# Reading a minibinder's interface with a response regulator

The target is a response regulator receiver domain-containing protein from Pelagibacterium luteolum, possibly just one domain of it. The starting design is an 87-residue helical minibinder. All structures and binding outcomes here are computational estimates, and none has been measured.

Target sequence: MIRVLYVEDESLLAISVEEVMESEGYRVQLAHDGDEGLELASSFNPQIIVTDYMMPRLDGLSMVRKLREAGVTVPVIVTTAVPEESLSPELQEQYDIYLGKPFTDAEIIDALRRFNVTV

Starting design: SLSREERIEILAEELREELRKRGVNVDDKTIKKFAKAMVLFVEKVKSGSDDVAYLERKLRYIERAARENGFPEDIVKALLAKEIRKQ

A model of the two together, with the target as the first chain:
Amino acid sequence: MIRVLYVEDESLLAISVEEVMESEGYRVQLAHDGDEGLELASSFNPQIIVTDYMMPRLDGLSMVRKLREAGVTVPVIVTTAVPEESLSPELQEQYDIYLGKPFTDAEIIDALRRFNVTV
Amino acid sequence: SLSREERIEILAEELREELRKRGVNVDDKTIKKFAKAMVLFVEKVKSGSDDVAYLERKLRYIERAARENGFPEDIVKALLAKEIRKQ
């Protein structure tokens, strides 16, 4: 199973999207903030990261920058209501796919399928 | 045996009744989503395919979702225990 780390601070939304991903054969670990995301990136060793952007304390793209600085190169999907064109070029370098909120079940699964991740 | 959707509907109804007894307001869409989350967790427990640490982390997420959405902890714990004990 492909391992997905999903970083989302709204817990019921996180559980709902996790079920969609698991129903499509992904193994998912949830993190409720960027600090937990950093911890789980090491212990869970994800093959894909899906993260919200706007979270308290450590936002999702700052989390990804820290992971990149530590040598983590896994593909990243950013999910956010912030328009992509309003993100700085530096922030846009941190993710591979932008997925605007609200998104459908099909849209998140299609985004995940774009990555050629080996089991 | 009951389908997943039937179990969700039954658990959602049990949640509504317990919340009503307490005078707690949660919108019906949220009640249905939470009932689904509980049923999915119970399915993982009963399947026996996941390790204890993984299931404990999932339970913590259910508990966090309950707090965020105003579901009393004792109701959630009681209903989860009941669902796990069912054949």
């Amino acid at each position: 199973m492909i391992r997905v780390l999903y970083v989302e601070d709204e817990s019921l939304l996180a559980i709902s999207v996790e079920e969609v991903m698991e129903s499509e054969g992904y193994r998912v670990q949830l993190a409720h903030d960027g600090d937990e995301g950093l911890e789980l990136a090491s212990s869970f060793n994800p093959q894909i990261i899906v993260t919200d952007y706007m979270m308290p304390r450590l936002d999702g793209l700052s989390m990804v920058r820290k992971l990149r600085e530590a040598g983590v190169t896994v593909p990243v999907i950013v999910t956010t209501a912030v328009p992509e064109e309003s993100l700085s070029p530096e922030l846009q370098e941190q993710y591979d796919i932008y997925l605007g909120k609200p998104f459908t079940d099909a849209e998140i699964i299609d985004a995940l399928r774009r990555f050629n991740v080996t089991v | 045996s009951l389908s997943r959707e039937e179990r969700i509907e039954i658990l959602a109804e049990e949640l509504r009744e317990e919340l009503r007894k307490r005078g707690v307001n949660v919108d019906d869409k949220t009640i249905k989503k939470f009932a689904k989350a509980m049923v999915l967790f119970v399915e993982k427990v009963k399947s026996g395919s996941d390790d204890v640490a993984y299931l404990e982390r999932k339970l913590r997420y259910i508990e966090r979702a309950a707090r965020e959405n105003g579901f009393p902890e004792d109701i959630v714990k009681a209903l989860l225990a009941k669902e796990i004990r069912k054949q």

The binder's helices 2 and 3 lie against a target helix and the strand and loops beside it. Binder A37 and A65 cover the target's hydrophobic I15 and L12, while L40 rests against target E19. Binder R4, K44 and K58 form salt bridges with target E19, E22 and E18, respectively. Further along helix 3, Y61 and R64 meet target H32, and E68 hydrogen-bonds to target S11.

Every edit is to the binder, and each variant is compared with the working design, the best so far.

## Helix 3 and its neighbours

Might the N69Y variant be expected to bind the target more poorly?

Prediction: Yes, poorer binding is expected. On helix 3, N69 only grazes target L12, whereas tyrosine lies against it. However, binder A65 loses L12 and Y61 loses its backbone hydrogen bonds to target A31 and H32. Despite new contacts along the target strand, the ring may displace more than it adds.

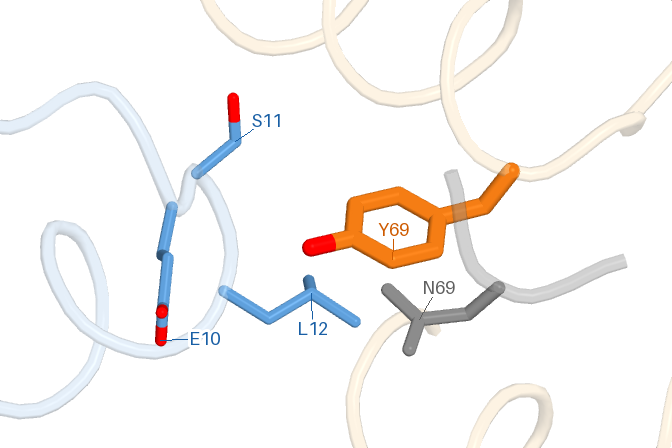
N69Y near target E10, S11 and L12, with the old side chain gray, the new one orange and target residues blue. These views use one predicted model apiece and draw its polar contacts as dashes; the text follows the consensus of the predictions, so the two can differ.

Are R57K, E68Q and K86E together harmful or helpful to the modelled complex?

Prediction: Helpful, and this becomes the working design. K57 trades a hydrogen bond to target Q29 for one to the L30 backbone and a salt bridge with E36. Q68 bonds to the backbone of target D9 and S11, and a neutral amide plausibly suits this acidic loop better than glutamate. Position 86, on helix 4, makes no lasting contact. No edit can be credited alone.

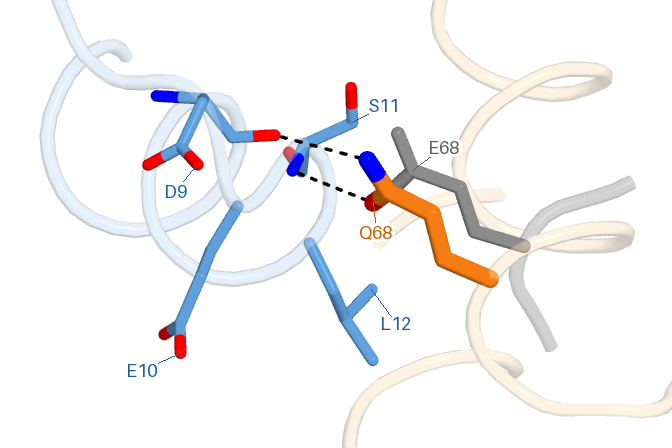
E68Q beside target D9, E10, S11 and L12.

Should we worry that L40I, K58E and R64D might wreck predicted binding?

Prediction: Yes, it worsens greatly, and no reliable complex emerges. Binder L40 had touched target E19, K58 had paired with E18, and R64 had lain against S11 and H32. Replacing two positive residues with negative ones probably repels this acidic surface.

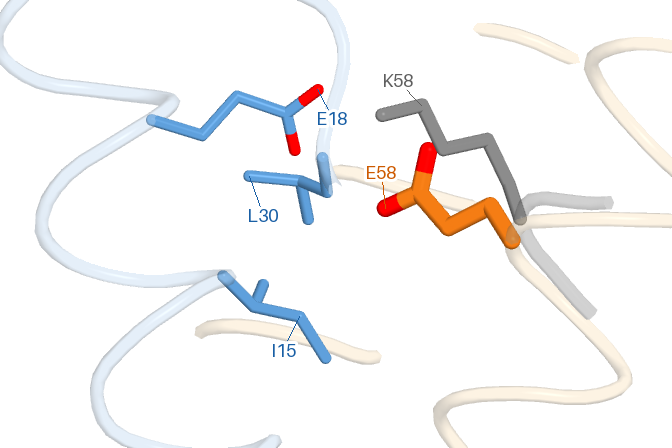
K58E, laid onto the earlier design's pose, with target I15, E18 and L30.

What would you expect Y61T to do to binding strength, if anything?

Prediction: Probably strengthen it, so T61 is carried forward. The tyrosine touched target I15, L30 and H32 and hydrogen-bonded to E36 and the nearby backbone. Threonine keeps only I15 and H32. Binder K58 and Y54 gain contacts with target E22, while R4 and K57 lose salt bridges. The smaller residue may let helix 3 settle better, though the contacts alone do not explain the gain.

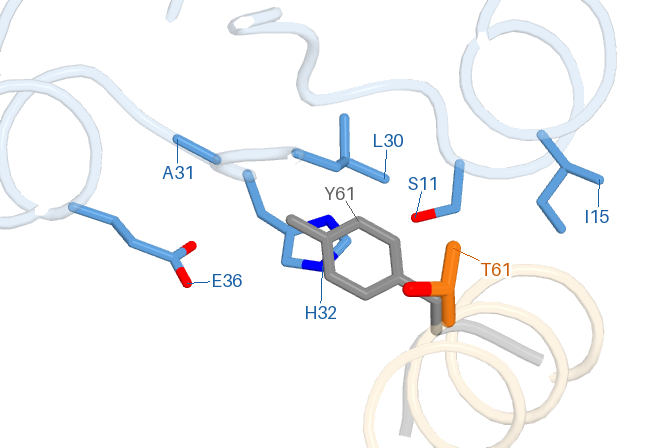
Y61T among target S11, I15, L30, A31, H32 and E36.

Is a variant with K33M, L40H, K57S and Q68R predicted to improve on the working design?

Prediction: No, it is a large step backward. On helix 2, M33 and H40 preserve contacts with target L12 and E19, and on helix 3, S57 bonds to Q29. R68 keeps the backbone bond to target D9 but drops S11, which binder R64 and A65 also lose. Loosening around S11 is a plausible cause.

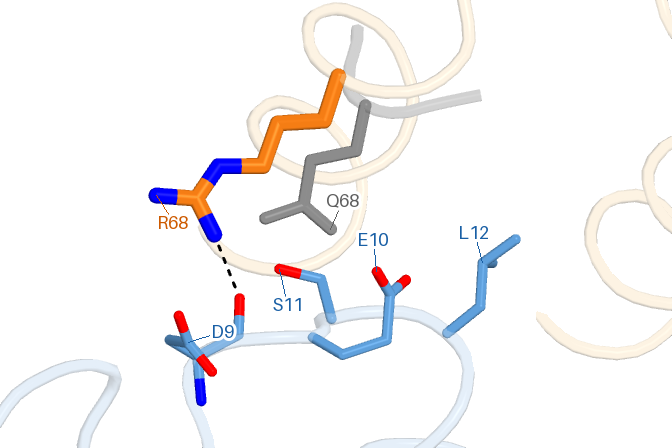
Q68R next to target D9, E10, S11 and L12.

## Around target S11, L12 and I15

After A65K, does predicted binding go down?

Prediction: Yes, steeply, and the binder can no longer be placed with confidence. A65 sits against target S11 and L12, where there seems to be little room for a long, charged side chain.

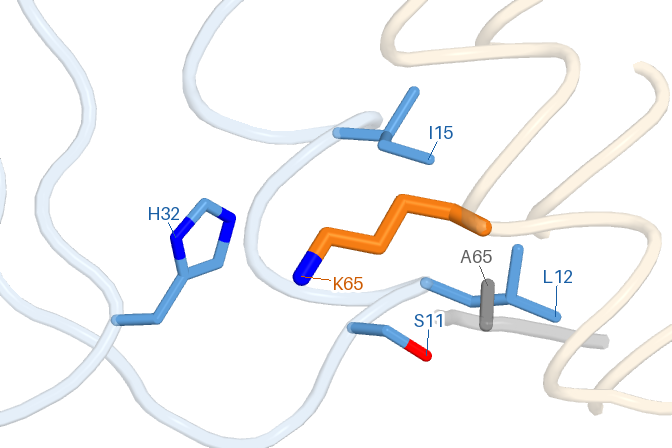
A65K with target S11, L12, I15 and H32.

Might K57R, K58V, T61I and Q68N together be expected to weaken binding?

Prediction: Yes, far poorer binding is expected, with no dependable placement. K57 only brushed target Q29, but the other three were well engaged. Valine cannot replace K58's salt bridges to target E18 and E22, isoleucine adds bulk beside I15 and H32, and asparagine may be too short to reach the D9 and S11 backbone. Any of these could contribute.

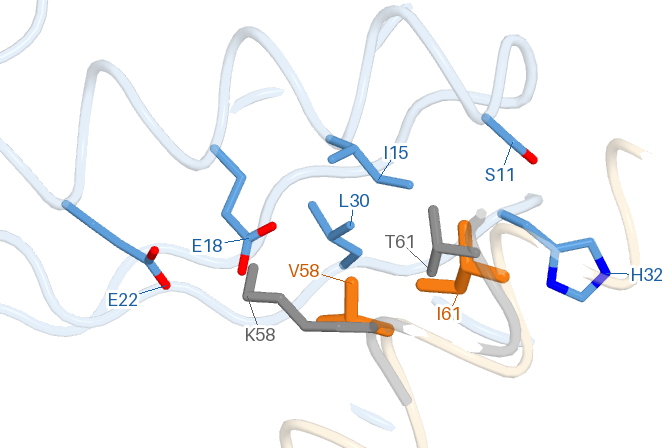
T61I and K58V with target S11, I15, E18, E22, L30 and H32.

Is combining L40I, K58L and Q87N harmful or helpful to the modelled complex?

Prediction: Very harmful. I40 adds target I15 to its E19 contact, and the terminal residue 87 stays off the interface. L58 also reaches I15, but gives up the salt bridges to E18 and E22. Hydrophobic contact appears to be a poor substitute for that charge pairing.

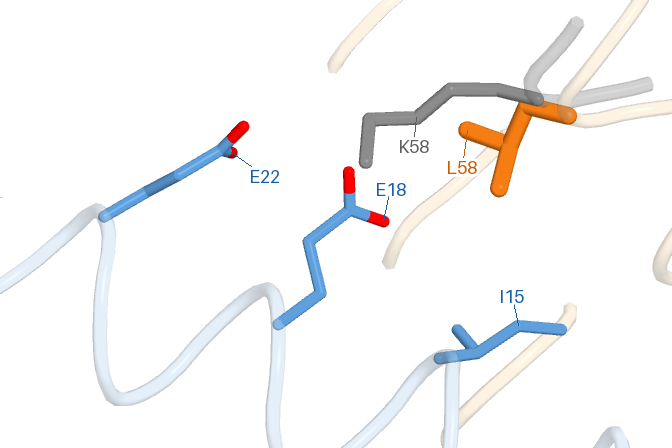
K58L near target I15, E18 and E22.

Is there reason to fear that F34Y, A37E, K44N and I62L will hurt predicted binding?

Prediction: Yes, it worsens. On helix 2, Y34 retains little of phenylalanine's contact with target L12. E37 still touches I15 and adds S16, but brings negative charge near target E19, while N44 loses the salt bridge to E22. Position 62 remains marginal to I15. The poorer charge match is a likely contributor.

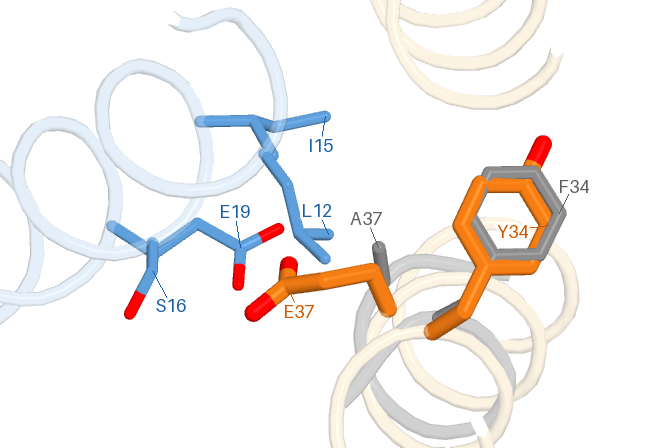
A37E and F34Y facing target L12, I15, S16 and E19.

What effect, if any, would you expect from A65E?

Prediction: Probably much weaker binding, with no trustworthy complex. Since both glutamate and lysine fare badly where alanine meets target S11 and L12, the likely problem is bulk or burying a charge of either sign.

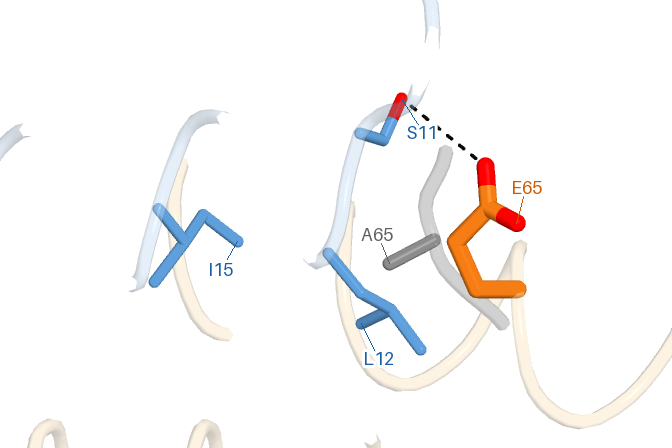
A65E beside target S11, L12 and I15.

## The target's D9 loop and adjoining helix

Is Q68A predicted to be an improvement on the working design?

Prediction: No, it is a major setback. Alanine cannot make glutamine's hydrogen bonds to the backbone of target D9 and S11. Binder R64 and A65 also lose S11, and K33 loses L12. This single edit suggests that Q68 anchors that end of the interface.

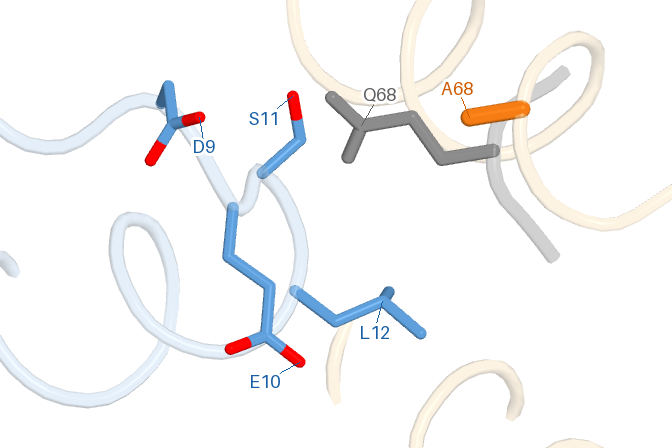
Q68A with target D9, E10, S11 and L12.

With F34M, L40V and Q68R, does predicted binding drop?

Prediction: Yes, sharply. V40 still meets target E19, but M34 scarcely reaches L12, and R68 merely grazes D9 without glutamine's backbone bonds. Salt bridges regained by binder R4 and K57 do not compensate. A positive charge at 68 seems no replacement for well-placed hydrogen bonds, although the edit is not isolated.

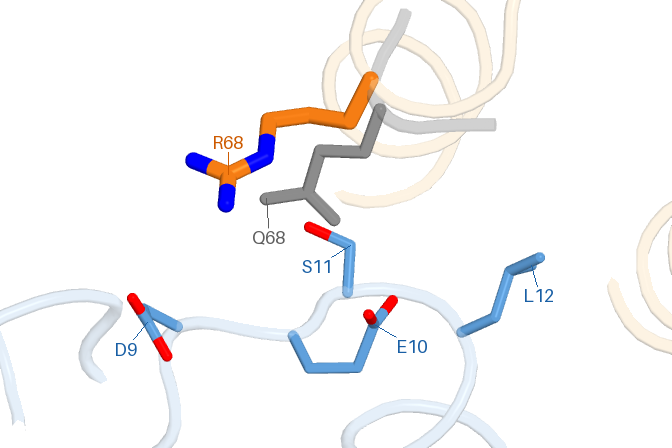
Q68R by target D9, E10, S11 and L12.

Might K58D, I62V and A65I be expected to give poorer binding?

Prediction: Yes, much poorer, and the binder's position becomes uncertain. Aspartate puts negative charge where lysine paired with target E18 and E22. Isoleucine may crowd the spot that A65 filled against S11 and L12, while I62 had only a slight contact with I15 to lose.

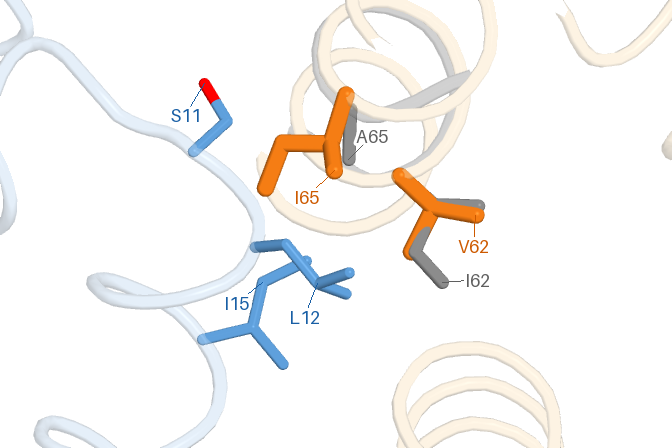
A65I and I62V, laid onto the earlier design's pose, with target S11, L12 and I15.

## Across helices 2 and 3

Taken together, are L40I, E43D, Y54D and I62V harmful or helpful to the modelled complex?

Prediction: Helpful, and all four enter the working design. I40 touches target I15 as well as E19. D54 gives up tyrosine's hydrogen bond to E22 and only skims R27. Position 43 stays off the interface, and V62 remains marginal to I15. Binder R4 regains its salt bridge with E19, and Q68 adds a bond to S11. Better coverage of I15 may help, but L40I also appeared in two poorer variants, both of which lacked K58.

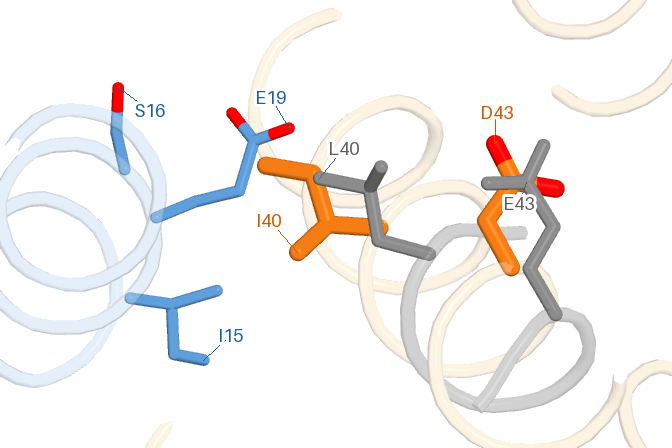
L40I and E43D with target I15, S16 and E19.

Should we worry about what R64M does to predicted binding?

Prediction: No, binding seems about the same, and the working design keeps R64. Methionine loses target S11 but still lies against H32, suggesting that a long side chain can serve here without a positive charge.

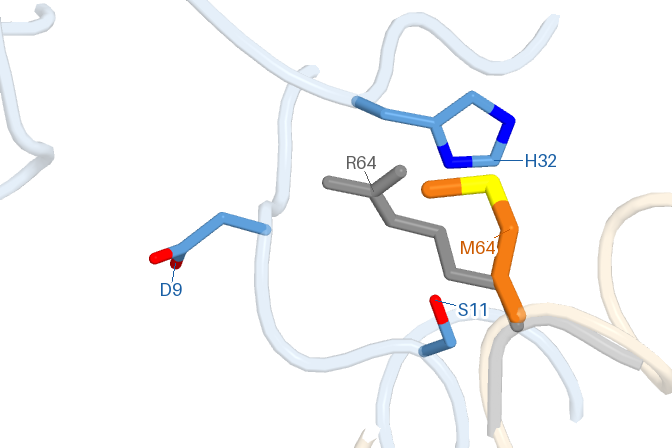
R64M near target D9, S11 and H32.

What would you expect K33Q, D54I and A65E to do to binding?

Prediction: Probably weaken it greatly, with no convincing placement. Binder K33 and D54 had only glancing contacts with target L12 and R27. A65E was very damaging alone, so it may suffice to explain this result.

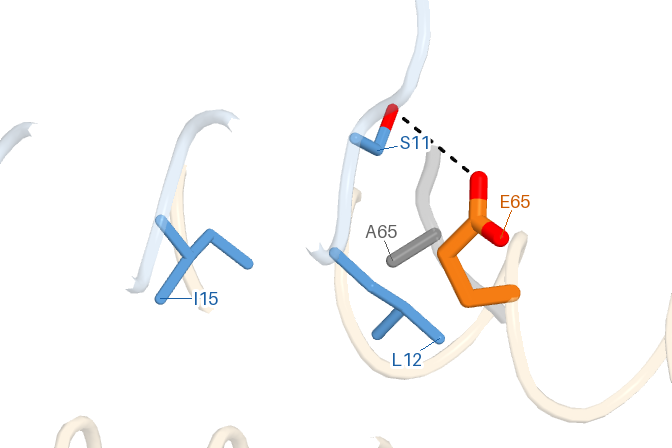
A65E against target S11, L12 and I15.

Is the K33E, I40A, K58M and Q68D variant predicted to improve on the working design?

Prediction: No, it falls far behind and yields no reliable complex. K33 was peripheral, but alanine shrinks the side chain covering target I15 and E19. Methionine cannot form salt bridges with E18 and E22, and aspartate puts a short, acidic group near D9. These changes probably compound one another.

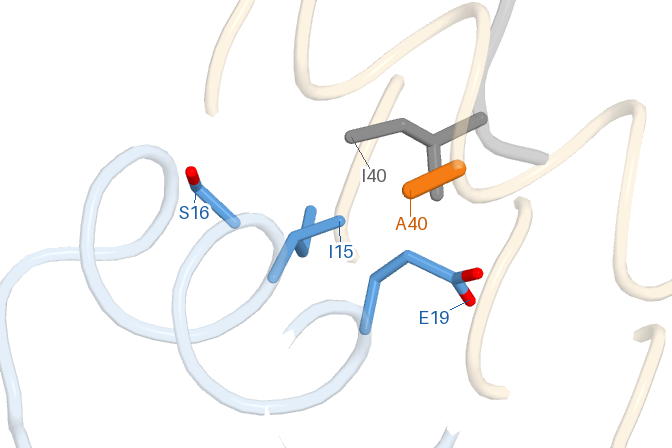
I40A opposite target I15, S16 and E19.

## What the target wants

The best design carries L40I, E43D, Y54D, R57K, Y61T, I62V, E68Q and K86E. It is predicted to bind far better than the starting design, with a confidently modelled interface.

Final design: SLSREERIEILAEELREELRKRGVNVDDKTIKKFAKAMVIFVDKVKSGSDDVADLEKKLRTVERAARQNGFPEDIVKALLAKEIREQ

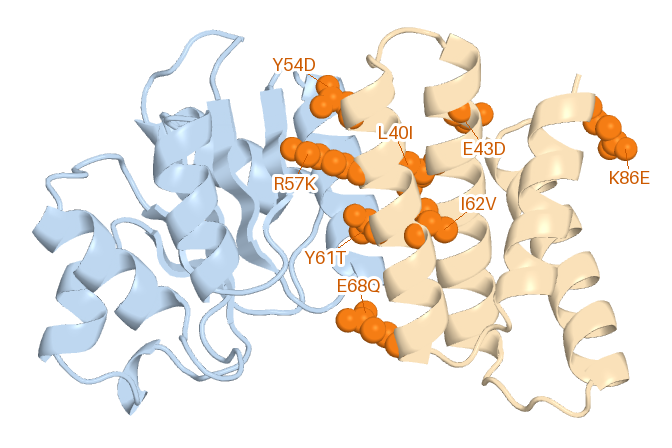
The final complex, with the target pale blue, the binder pale orange and side chains that differ from the start as orange spheres.

The predictions favor a close-fitting centre, with binder F34, A37 and I40 covering target L12 and I15. Single edits give the clearest guidance: a small alanine at 65 against target S11 and L12, threonine over tyrosine at 61 beside I15, L30 and H32, and a hydrogen-bonding glutamine at 68 for the D9 and S11 backbone. Position 64 accepts arginine or methionine against H32.

They also favor positive binder residues facing the target's glutamates: R4 for E19, K44 for E22, and K58 for E18 and E22. Every variant replacing K58 fares far worse, though each includes other edits. The changes to avoid are bulk or charge at 65, tyrosine at 69, loss of the backbone bonds at 68 and, more tentatively, new acidic residues at 37 or 58 pointing into the target's acidic helix.